# Computed Sequence Edits to a Minibinder Against Pullulanase from Bacillales

Target, Pullulanase from Bacillales: MIKITEFTVEKINDPFGILTGDRYEYMLELDVPEDDELYTETGVSVKVIFRVEDGNRGIVKYDLMDKATSQPMDFELEDDEYAAIESFCLSNLPEEA

Starting design, an 87-residue minibinder: RKPRDPEAVERLRVALSLSRREQREVLARRARAYKARLMRLMREHKKLRRQAGPGDRRGQRRIAELAAEMEETFLDWRSARKALAAV

Here is the predicted structure of the unmutated complex.
């Protein structure tokens, strides 16, 4: 299906003190099959905001983008793609220092 | 696959037509607007938390809605700030 080829993760600073728990920004690079509507020649990125608090871990929001231009892409993830990305984010959270 | 957000496409098209200085001005204005909205939401949220008791289900639902709006606005503010730094 889709394949995550590279990623970065950054803990989000909350200077206004409005969030409960932690948030992380993932940037995921995807390898999308050429026959998928989501395919682009330059590649697809997904920005994911991921929540971590007691008993509540999951995707807050995501944005699909053309990797080269950062142009937003007008599609939603399919259910299996969403689940795969959520599982990836759960497995790759940074350790606290 | 469902289409998502044509307004985001238009914002990008307009941004690509602007000079670097003009892009910075647009992003700075957006960041200020998002921060102002966030401050208003925070005040409303604080007010409702003082007024609604735990058994007030309508009030508690509105508090949760405000918290979600605050998070969304904060993330928009953060995105504008990061984009501004990258220009």

Every structure and every shift in binding reported here comes from prediction, not from measurement.

1. Predicted binding strength for the G53S variant seems level with that of the starting design, which is the first reference. Binder residue 53 lies in a loop and makes no steady contact with the target, either as Gly or as Ser. A small polar side chain that meets nothing probably has little to change. The reference stays as it was.

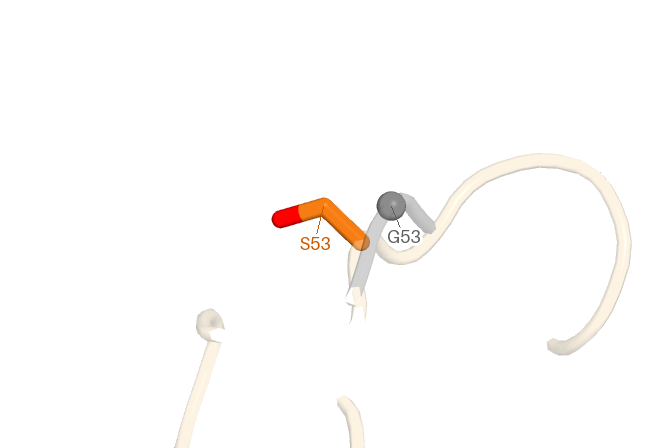
Close-up of G53S, with the old side chain in gray and the new one in orange; no target residue is close enough to be drawn in blue. In every panel, a dashed line is a polar contact in that particular model; only those that persist from model to model count as bonds in the text.

2. In our computational screen, the combined swap R1H, F74I, R78K and K82H was predicted to weaken binding by a large margin. In the reference, Arg1 in the N-terminal loop forms salt bridges with target Asp36 and Glu81. On helix 3, Phe74 fills a pocket lined by Ile12, Pro15, Phe16, Ile18 and Leu19, while Arg78 and Lys82 both pair with Glu10 and Glu25. The variant has no reliable predicted pose, so its new contacts cannot be read. Replacing an aromatic ring and altering three charged residues may all contribute, but the four effects cannot be separated. The design is set aside.

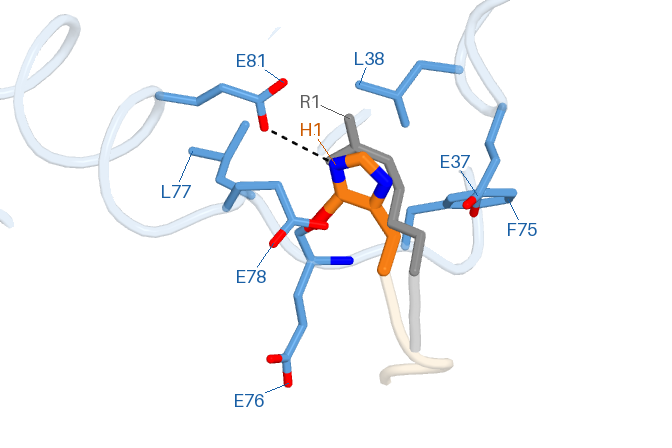
Close-up of R1H with target residues Glu37, Leu38, Phe75, Glu76, Leu77, Glu78 and Glu81.

3. Once the R4K, L12M, M70N and E71M variant is adopted, the binder is predicted to bind the target much more loosely. Arg4 in the N-terminal loop had bonded through its side chain to the backbone of target Tyr62 and lain against Asp74 and Phe75. Leu12 on helix 1 had touched Gln71, and Met70 on helix 3 had touched Ile18. Glu71, next to it, had paired with target Arg23. The model does not settle on a dependable pose for the variant. E71M removes the charge that faced Arg23, a likely cost, though it came with three other swaps. The reference is kept.

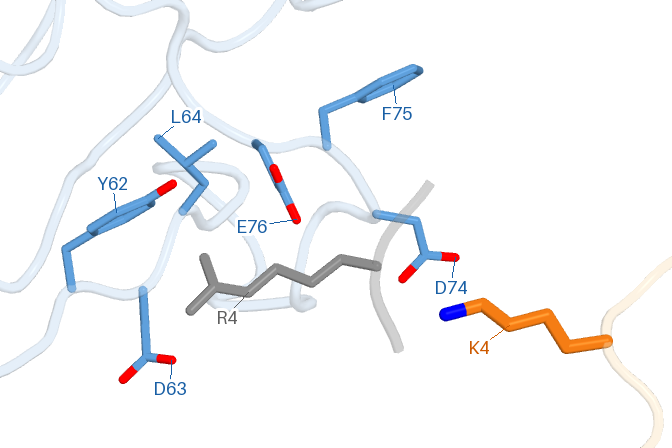
Close-up of R4K, the variant laid onto the earlier design's pose, with target residues Tyr62, Asp63, Leu64, Asp74, Phe75 and Glu76.

4. Predicted binding strength for the R1V, M42A, F74L and R78A variant seems far lower than for the reference. This time the pose can be read. Val1 and Ala42 make no steady target contact, where Arg1 had its salt bridges and Met42 on helix 2 had covered Phe16 and Ile18. Leu74 keeps Phe16 and Leu19 and meets Asp14, but loses Ile12, Pro15 and Ile18. Ala78 only grazes Ile12, and both of Arg78's salt bridges are gone. Binder Leu38 gains Ile18, which evidently does not make up the difference. The shared pattern is smaller side chains and lost charge, and the design is not carried forward.

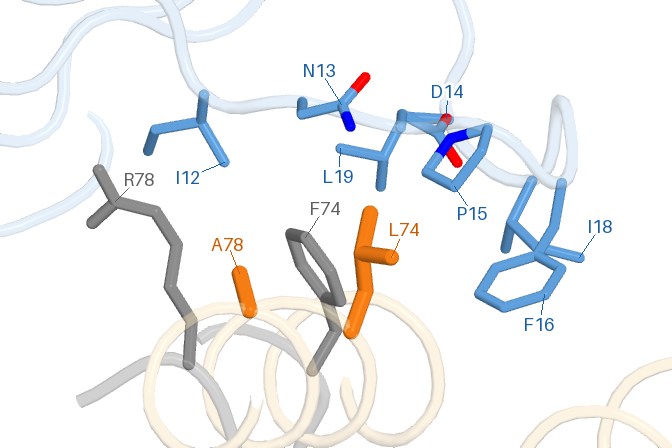
Close-up of F74L and R78A with target residues Ile12, Asn13, Asp14, Pro15, Phe16, Ile18 and Leu19.

5. In our computational screen, F74Y alone was predicted to weaken binding by a large margin. Tyr74 still touches all five residues that Phe74 touched, and its side chain adds a hydrogen bond to the backbone of target Asn13. The contact list therefore looks slightly richer while the predicted binding is much poorer. One possible reason is that the added hydroxyl brings polarity into a largely greasy pocket. Phe74 remains in the reference.

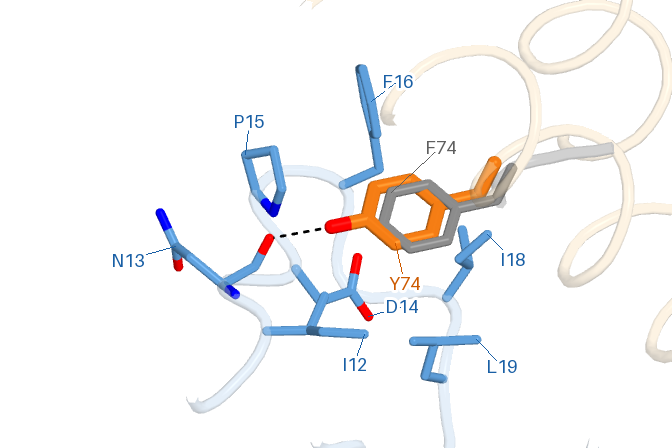
Close-up of F74Y with target residues Ile12, Asn13, Asp14, Pro15, Phe16, Ile18 and Leu19.

6. Once the R4V, L12Q, L75R and K82Y variant is adopted, the binder is predicted to bind the target far more loosely. Before the swap, Arg4 held Tyr62, Asp74 and Phe75, and Leu75 on helix 3 sat against target Ile49. Lys82 paired with Glu10 and Glu25. The variant's pose is too uncertain to list what replaces these contacts. K82Y takes away a positive charge that faced two acids, which probably hurts, but its share of the loss is unknown. The reference does not change.

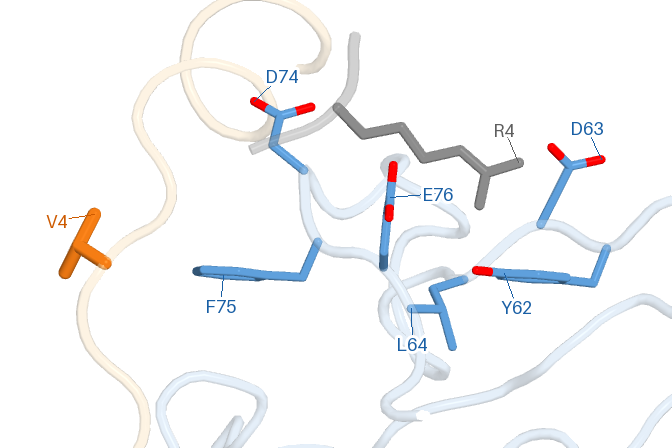
Close-up of R4V, the variant laid onto the earlier design's pose, with target residues Tyr62, Asp63, Leu64, Asp74, Phe75 and Glu76.

7. Predicted binding strength for the R78Q variant seems plainly lower than for the reference. Arg78 on helix 3 bridges target Glu10 and Glu25 and rests on Ile12. Gln78 makes only faint contact with Ile12 and Glu25. Gln is polar but uncharged, so it cannot form a salt bridge with either acid, and that is the likely cause. As a single swap, this result belongs to position 78 alone. Arg78 stays.

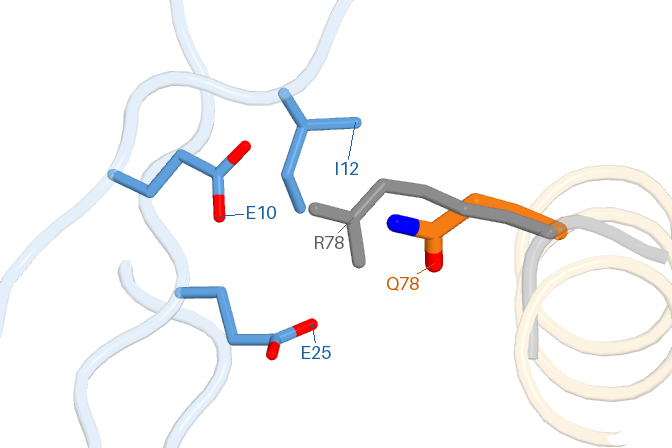
Close-up of R78Q with target residues Glu10, Ile12 and Glu25.

8. In our computational screen, the combined swap K2R, P3L, R4Q and L84K was predicted to strengthen binding. The contacts do not show why. Arg2 touches Asp74, Phe75 and Glu76 only lightly and loses the backbone pairing Lys2 had with Glu76. Leu3 grazes Asp74, as Pro3 did. Gln4 keeps Phe75 but gives up Arg4's hydrogen bonds to Tyr62 and Asp74. Lys84, near the end of helix 3, meets nothing on the target, as was true of Leu84. The gain belongs to the set, with no one swap singled out. This design becomes the reference, now with Arg2, Leu3, Gln4 and Lys84.

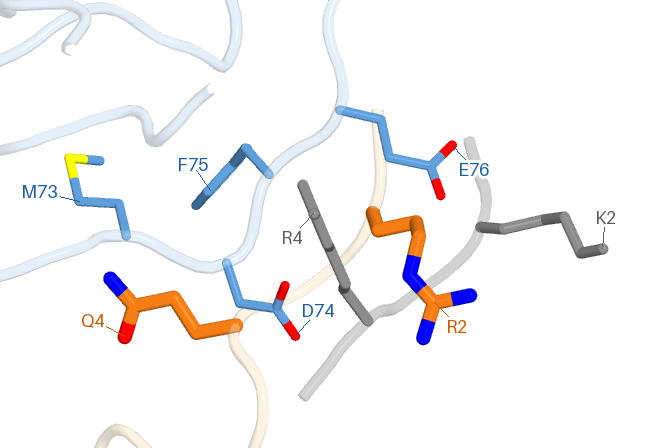
Close-up of K2R and R4Q, the old binder laid onto the new pose, with target residues Met73, Asp74, Phe75 and Glu76.

9. Once the R2I, D5K, M42V and E71Q variant is adopted, the binder is predicted to bind the target more loosely. Ile2 and Lys5 make no steady contact, although D5K does remove a negative charge that sat close to target Asp74. Val42 keeps Ile18 but loses Phe16. Gln71 hydrogen-bonds to Arg23 and touches Val60, in place of Glu71's salt bridge and its contact with Leu19. Exchanging a charged pairing for a neutral one is a plausible part of the loss, which the four swaps share. The reference holds.

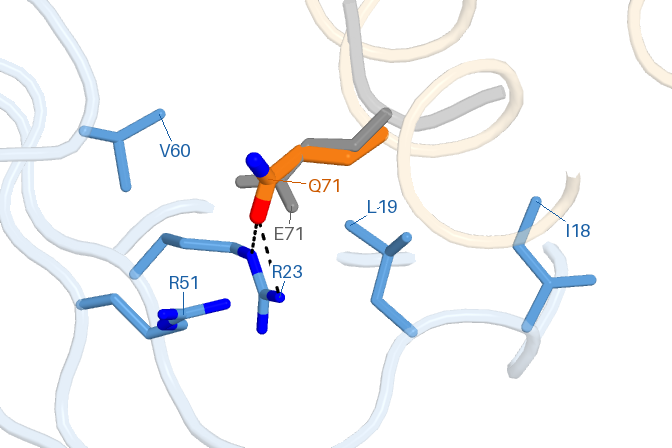
Close-up of E71Q with target residues Ile18, Leu19, Arg23, Arg51 and Val60.

10. Predicted binding strength for the L3P, Q4R, M39H and E69M variant seems about level with the reference. Positions 3 and 4 return to their starting residues. Pro3 grazes Asp74 just as Leu3 does, and Arg4 exchanges Phe75 for Asp74, including a hydrogen bond from its own backbone. On helix 2, His39 still covers Phe16, as Met39 did. Residue 69 has no steady target contact in either form. The main contacts are largely preserved, which fits the small effect. The reference is retained.

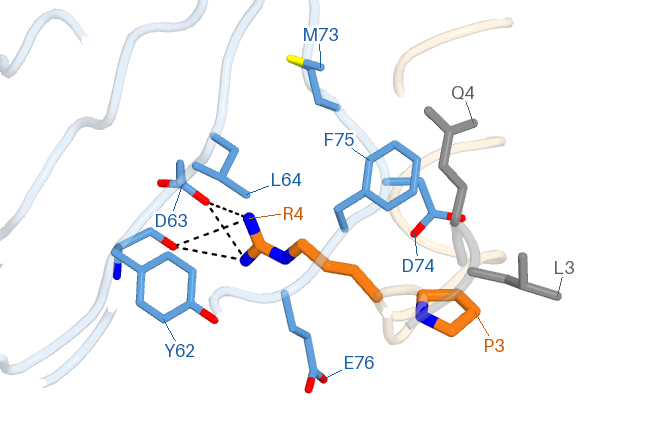
Close-up of L3P and Q4R, the old binder laid onto the new pose, with target residues Tyr62, Asp63, Leu64, Met73, Asp74, Phe75 and Glu76.

11. In our computational screen, the combined swap R1L, L38E, E71I and F74N was predicted to weaken binding by a large margin. The reference has Arg1 paired with Asp36 and Glu81, Leu38 on helix 2 against Phe16, Glu71 paired with Arg23, and Phe74 in its greasy pocket. No trustworthy pose emerges for the variant. The swaps place polar or charged groups where greasy ones sat, and greasy ones where charges were paired, so a mismatch is likely throughout. The design is dropped.

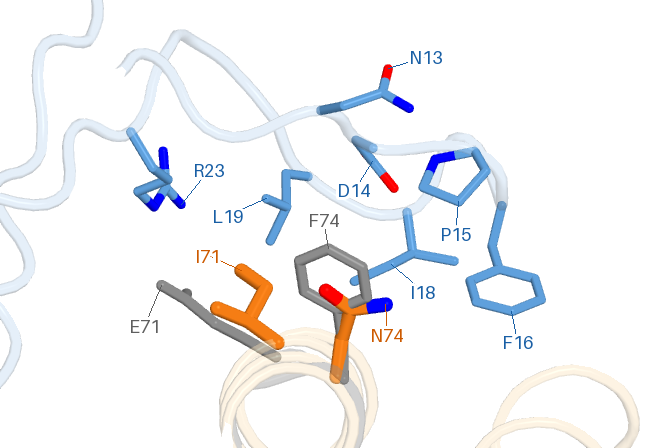
Close-up of E71I and F74N, the variant laid onto the earlier design's pose, with target residues Asn13, Asp14, Pro15, Phe16, Ile18, Leu19 and Arg23.

12. Once the R2H, L12S, W77Y and K82R variant is adopted, the binder is predicted to bind the target about as before. His2 forms a backbone pairing with Glu76, and Ser12 touches Pro72 where Leu12 touched Gln71. On helix 3, Tyr77 keeps Phe16 but loses Pro15, and Phe74 loses its contact with Asp14. Arg82 holds the same two salt bridges, to Glu10 and Glu25, that Lys82 held. Arg and Lys are both positively charged, which probably explains why that pairing survives. The reference is unchanged.

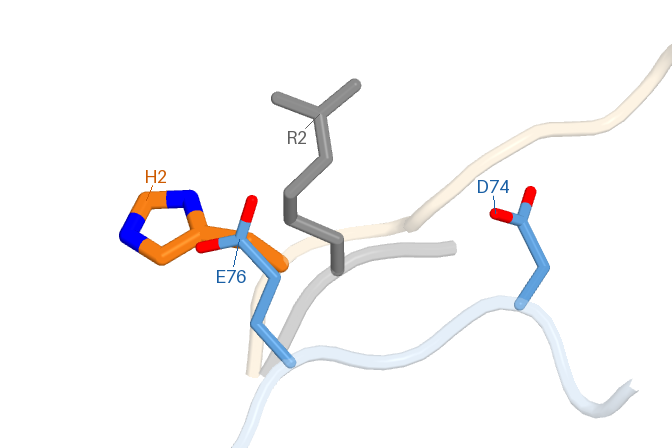
Close-up of R2H with target residues Asp74 and Glu76.

13. Predicted binding strength for the W77Y variant, now tested alone, seems about level with the reference. Tyr77 again keeps Phe16 and gives up Pro15, and Phe74 again loses Asp14. Tyr is smaller than Trp but still aromatic, which may be enough to cover Phe16. Trp77 stays in the reference.

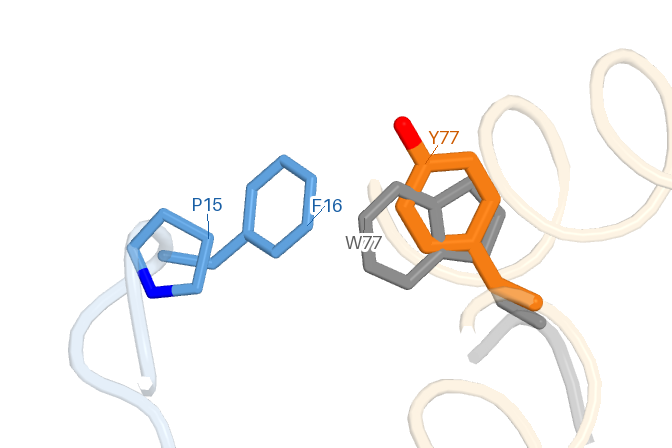
Close-up of W77Y with target residues Pro15 and Phe16.

14. In our computational screen, E71D alone was predicted to weaken binding by a large margin. Glu71 on helix 3 pairs with target Arg23 and lies against Leu19. Asp has the same charge on a shorter side chain, yet the variant's pose is no longer predicted with confidence. Charge alone therefore seems insufficient here, and the lost length is the likely reason. Glu71 is kept.

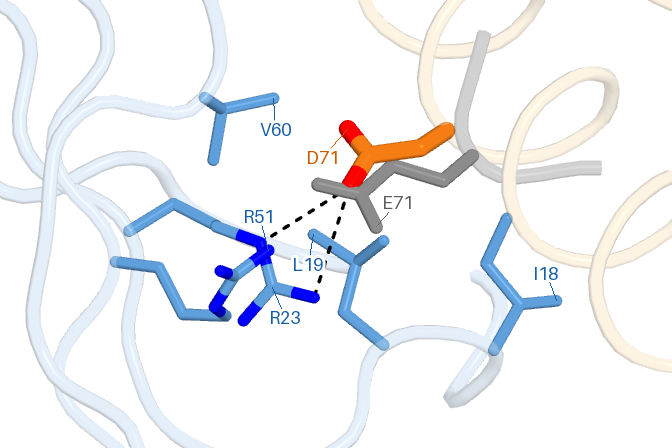
Close-up of E71D with target residues Ile18, Leu19, Arg23, Arg51 and Val60.

15. Once the L3N variant is adopted, the binder is predicted to bind the target about as before. Leu3, in the N-terminal loop, only brushes target Asp74, and Asn3 does the same. With so slight a contact, exchanging a greasy side chain for a polar one probably has little to act on. The reference remains in place.

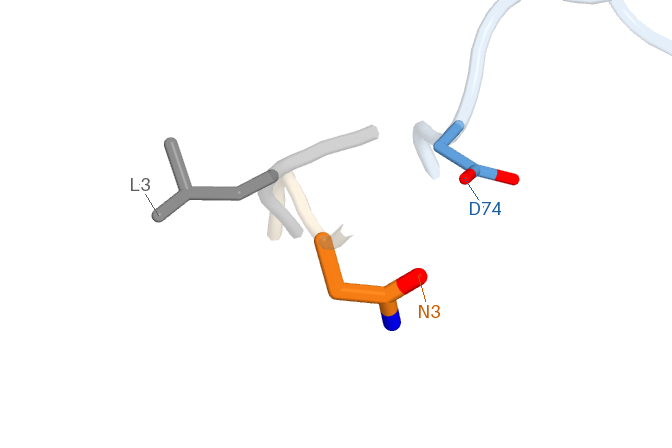
Close-up of L3N with target residue Asp74.

16. Predicted binding strength for the A15D variant seems higher than for the reference. Residue 15 sits in a loop and touches nothing on the target, as Ala or as Asp. The changes appear elsewhere: Arg1 gains a backbone hydrogen bond to Glu37 and a side-chain one to the backbone of Glu76, and Arg2 gains a backbone pairing with Glu76. Phe74 loses Asp14. These added bonds fit a stronger prediction, but the contacts do not show how residue 15 brings them about. The design becomes the reference, now with Asp15.

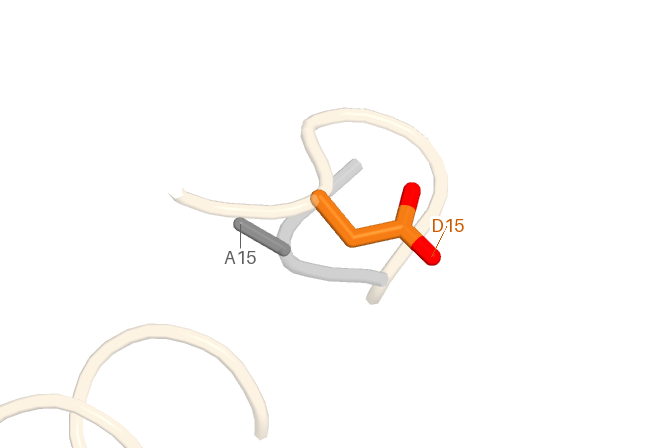
Close-up of A15D; no target residue is close enough to be drawn.

17. In our computational screen, the combined swap R1S, R13M, L38M and L75M was predicted to weaken binding by a large margin. Ser1 barely reaches Glu78, and all of Arg1's salt bridges and hydrogen bonds disappear. Arg2 shifts its pairing from Glu76 and Asp79 to Asp36. Met13 keeps Pro72, and Met38 keeps Phe16 and adds Ile18. Met75 keeps Ile49 and gains Ile12 and Arg23, but loses Lys61. Met42 loses Phe16. The clearest deficit is the charge missing at position 1, though the other swaps may add to it. The reference stands.

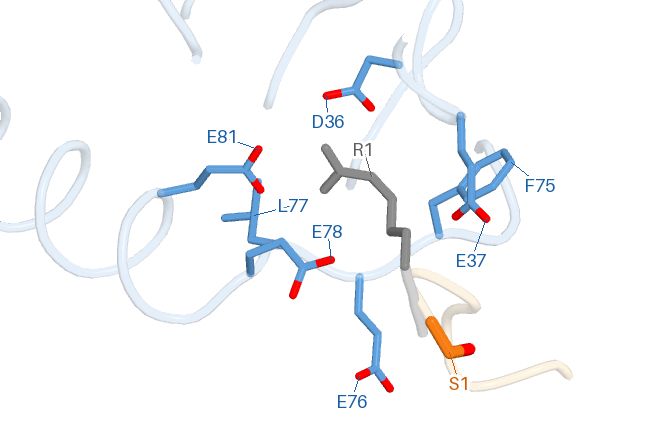
Close-up of R1S with target residues Asp36, Glu37, Phe75, Glu76, Leu77, Glu78 and Glu81.

18. Once the L3M, K35L, L38H and E71G variant is adopted, the binder is predicted to bind the target far more loosely. Met3 keeps the contacts Leu3 now has with Asp74 and Phe75. On helix 2, Leu35 loses Phe16 and His38 moves from Phe16 to Ile18, while Met39 and Met42 also come away from Phe16. Gly71 has no side chain to pair with Arg23. Losing that charge, along with most of helix 2's cover over Phe16, probably matters most, but the swaps are not separated. The variant is not adopted.

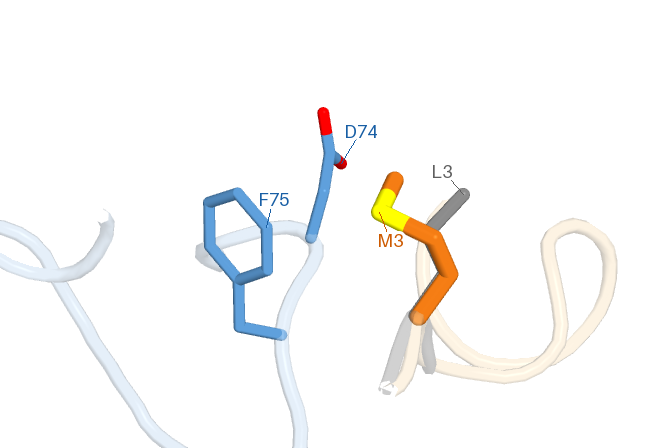
Close-up of L3M with target residues Asp74 and Phe75.

The best design overall is the one reached with A15D. It differs from the start by K2R, P3L, R4Q, A15D and L84K, and it is predicted to bind far more tightly than the starting design.

Final design: RRLQDPEAVERLRVDLSLSRREQREVLARRARAYKARLMRLMREHKKLRRQAGPGDRRGQRRIAELAAEMEETFLDWRSARKAKAAV

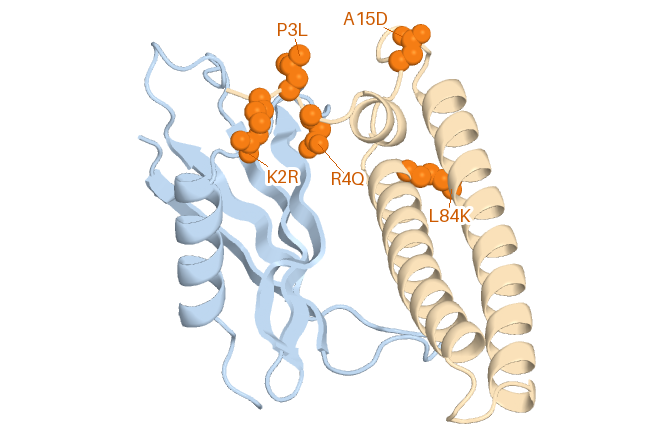
The whole final complex, with the target in pale blue, the binder in pale orange, and the side chains that differ from the start as orange spheres.

**What this target wants from a binder**

The predictions favor a greasy, aromatic center with charged pairs around it. Phe74 is the clearest case: even Tyr is predicted to cost a great deal, and Ile, Leu and Asn all appear in sets that fare much worse. Target Phe16 also wants cover from helix 2, where Leu38 and Met42 are best left greasy and full-sized, though their swaps were never tested alone. Position 77 tolerates Tyr in place of Trp, and position 39 accepts His within a neutral set.

Charge should oppose charge. Glu71 suits target Arg23, and both its charge and its length seem to count, since Asp alone is predicted to fail. Arg78 faces Glu10 and Glu25, and neutral Gln is predicted to weaken binding. Position 82 faces the same acids and appears to accept either Lys or Arg. Arg1 answers Asp36 and Glu81; every set that replaces it fares much worse, although no swap isolates it.

The predictions leave more freedom at position 3, where Asn is neutral alone, and at position 53. Residues away from the target can still matter, as A15D suggests, for reasons the contacts leave open. What to avoid is polarity in the Phe74 pocket, shortened or neutral side chains at the charged pairs, and judging a swap by its contact list alone.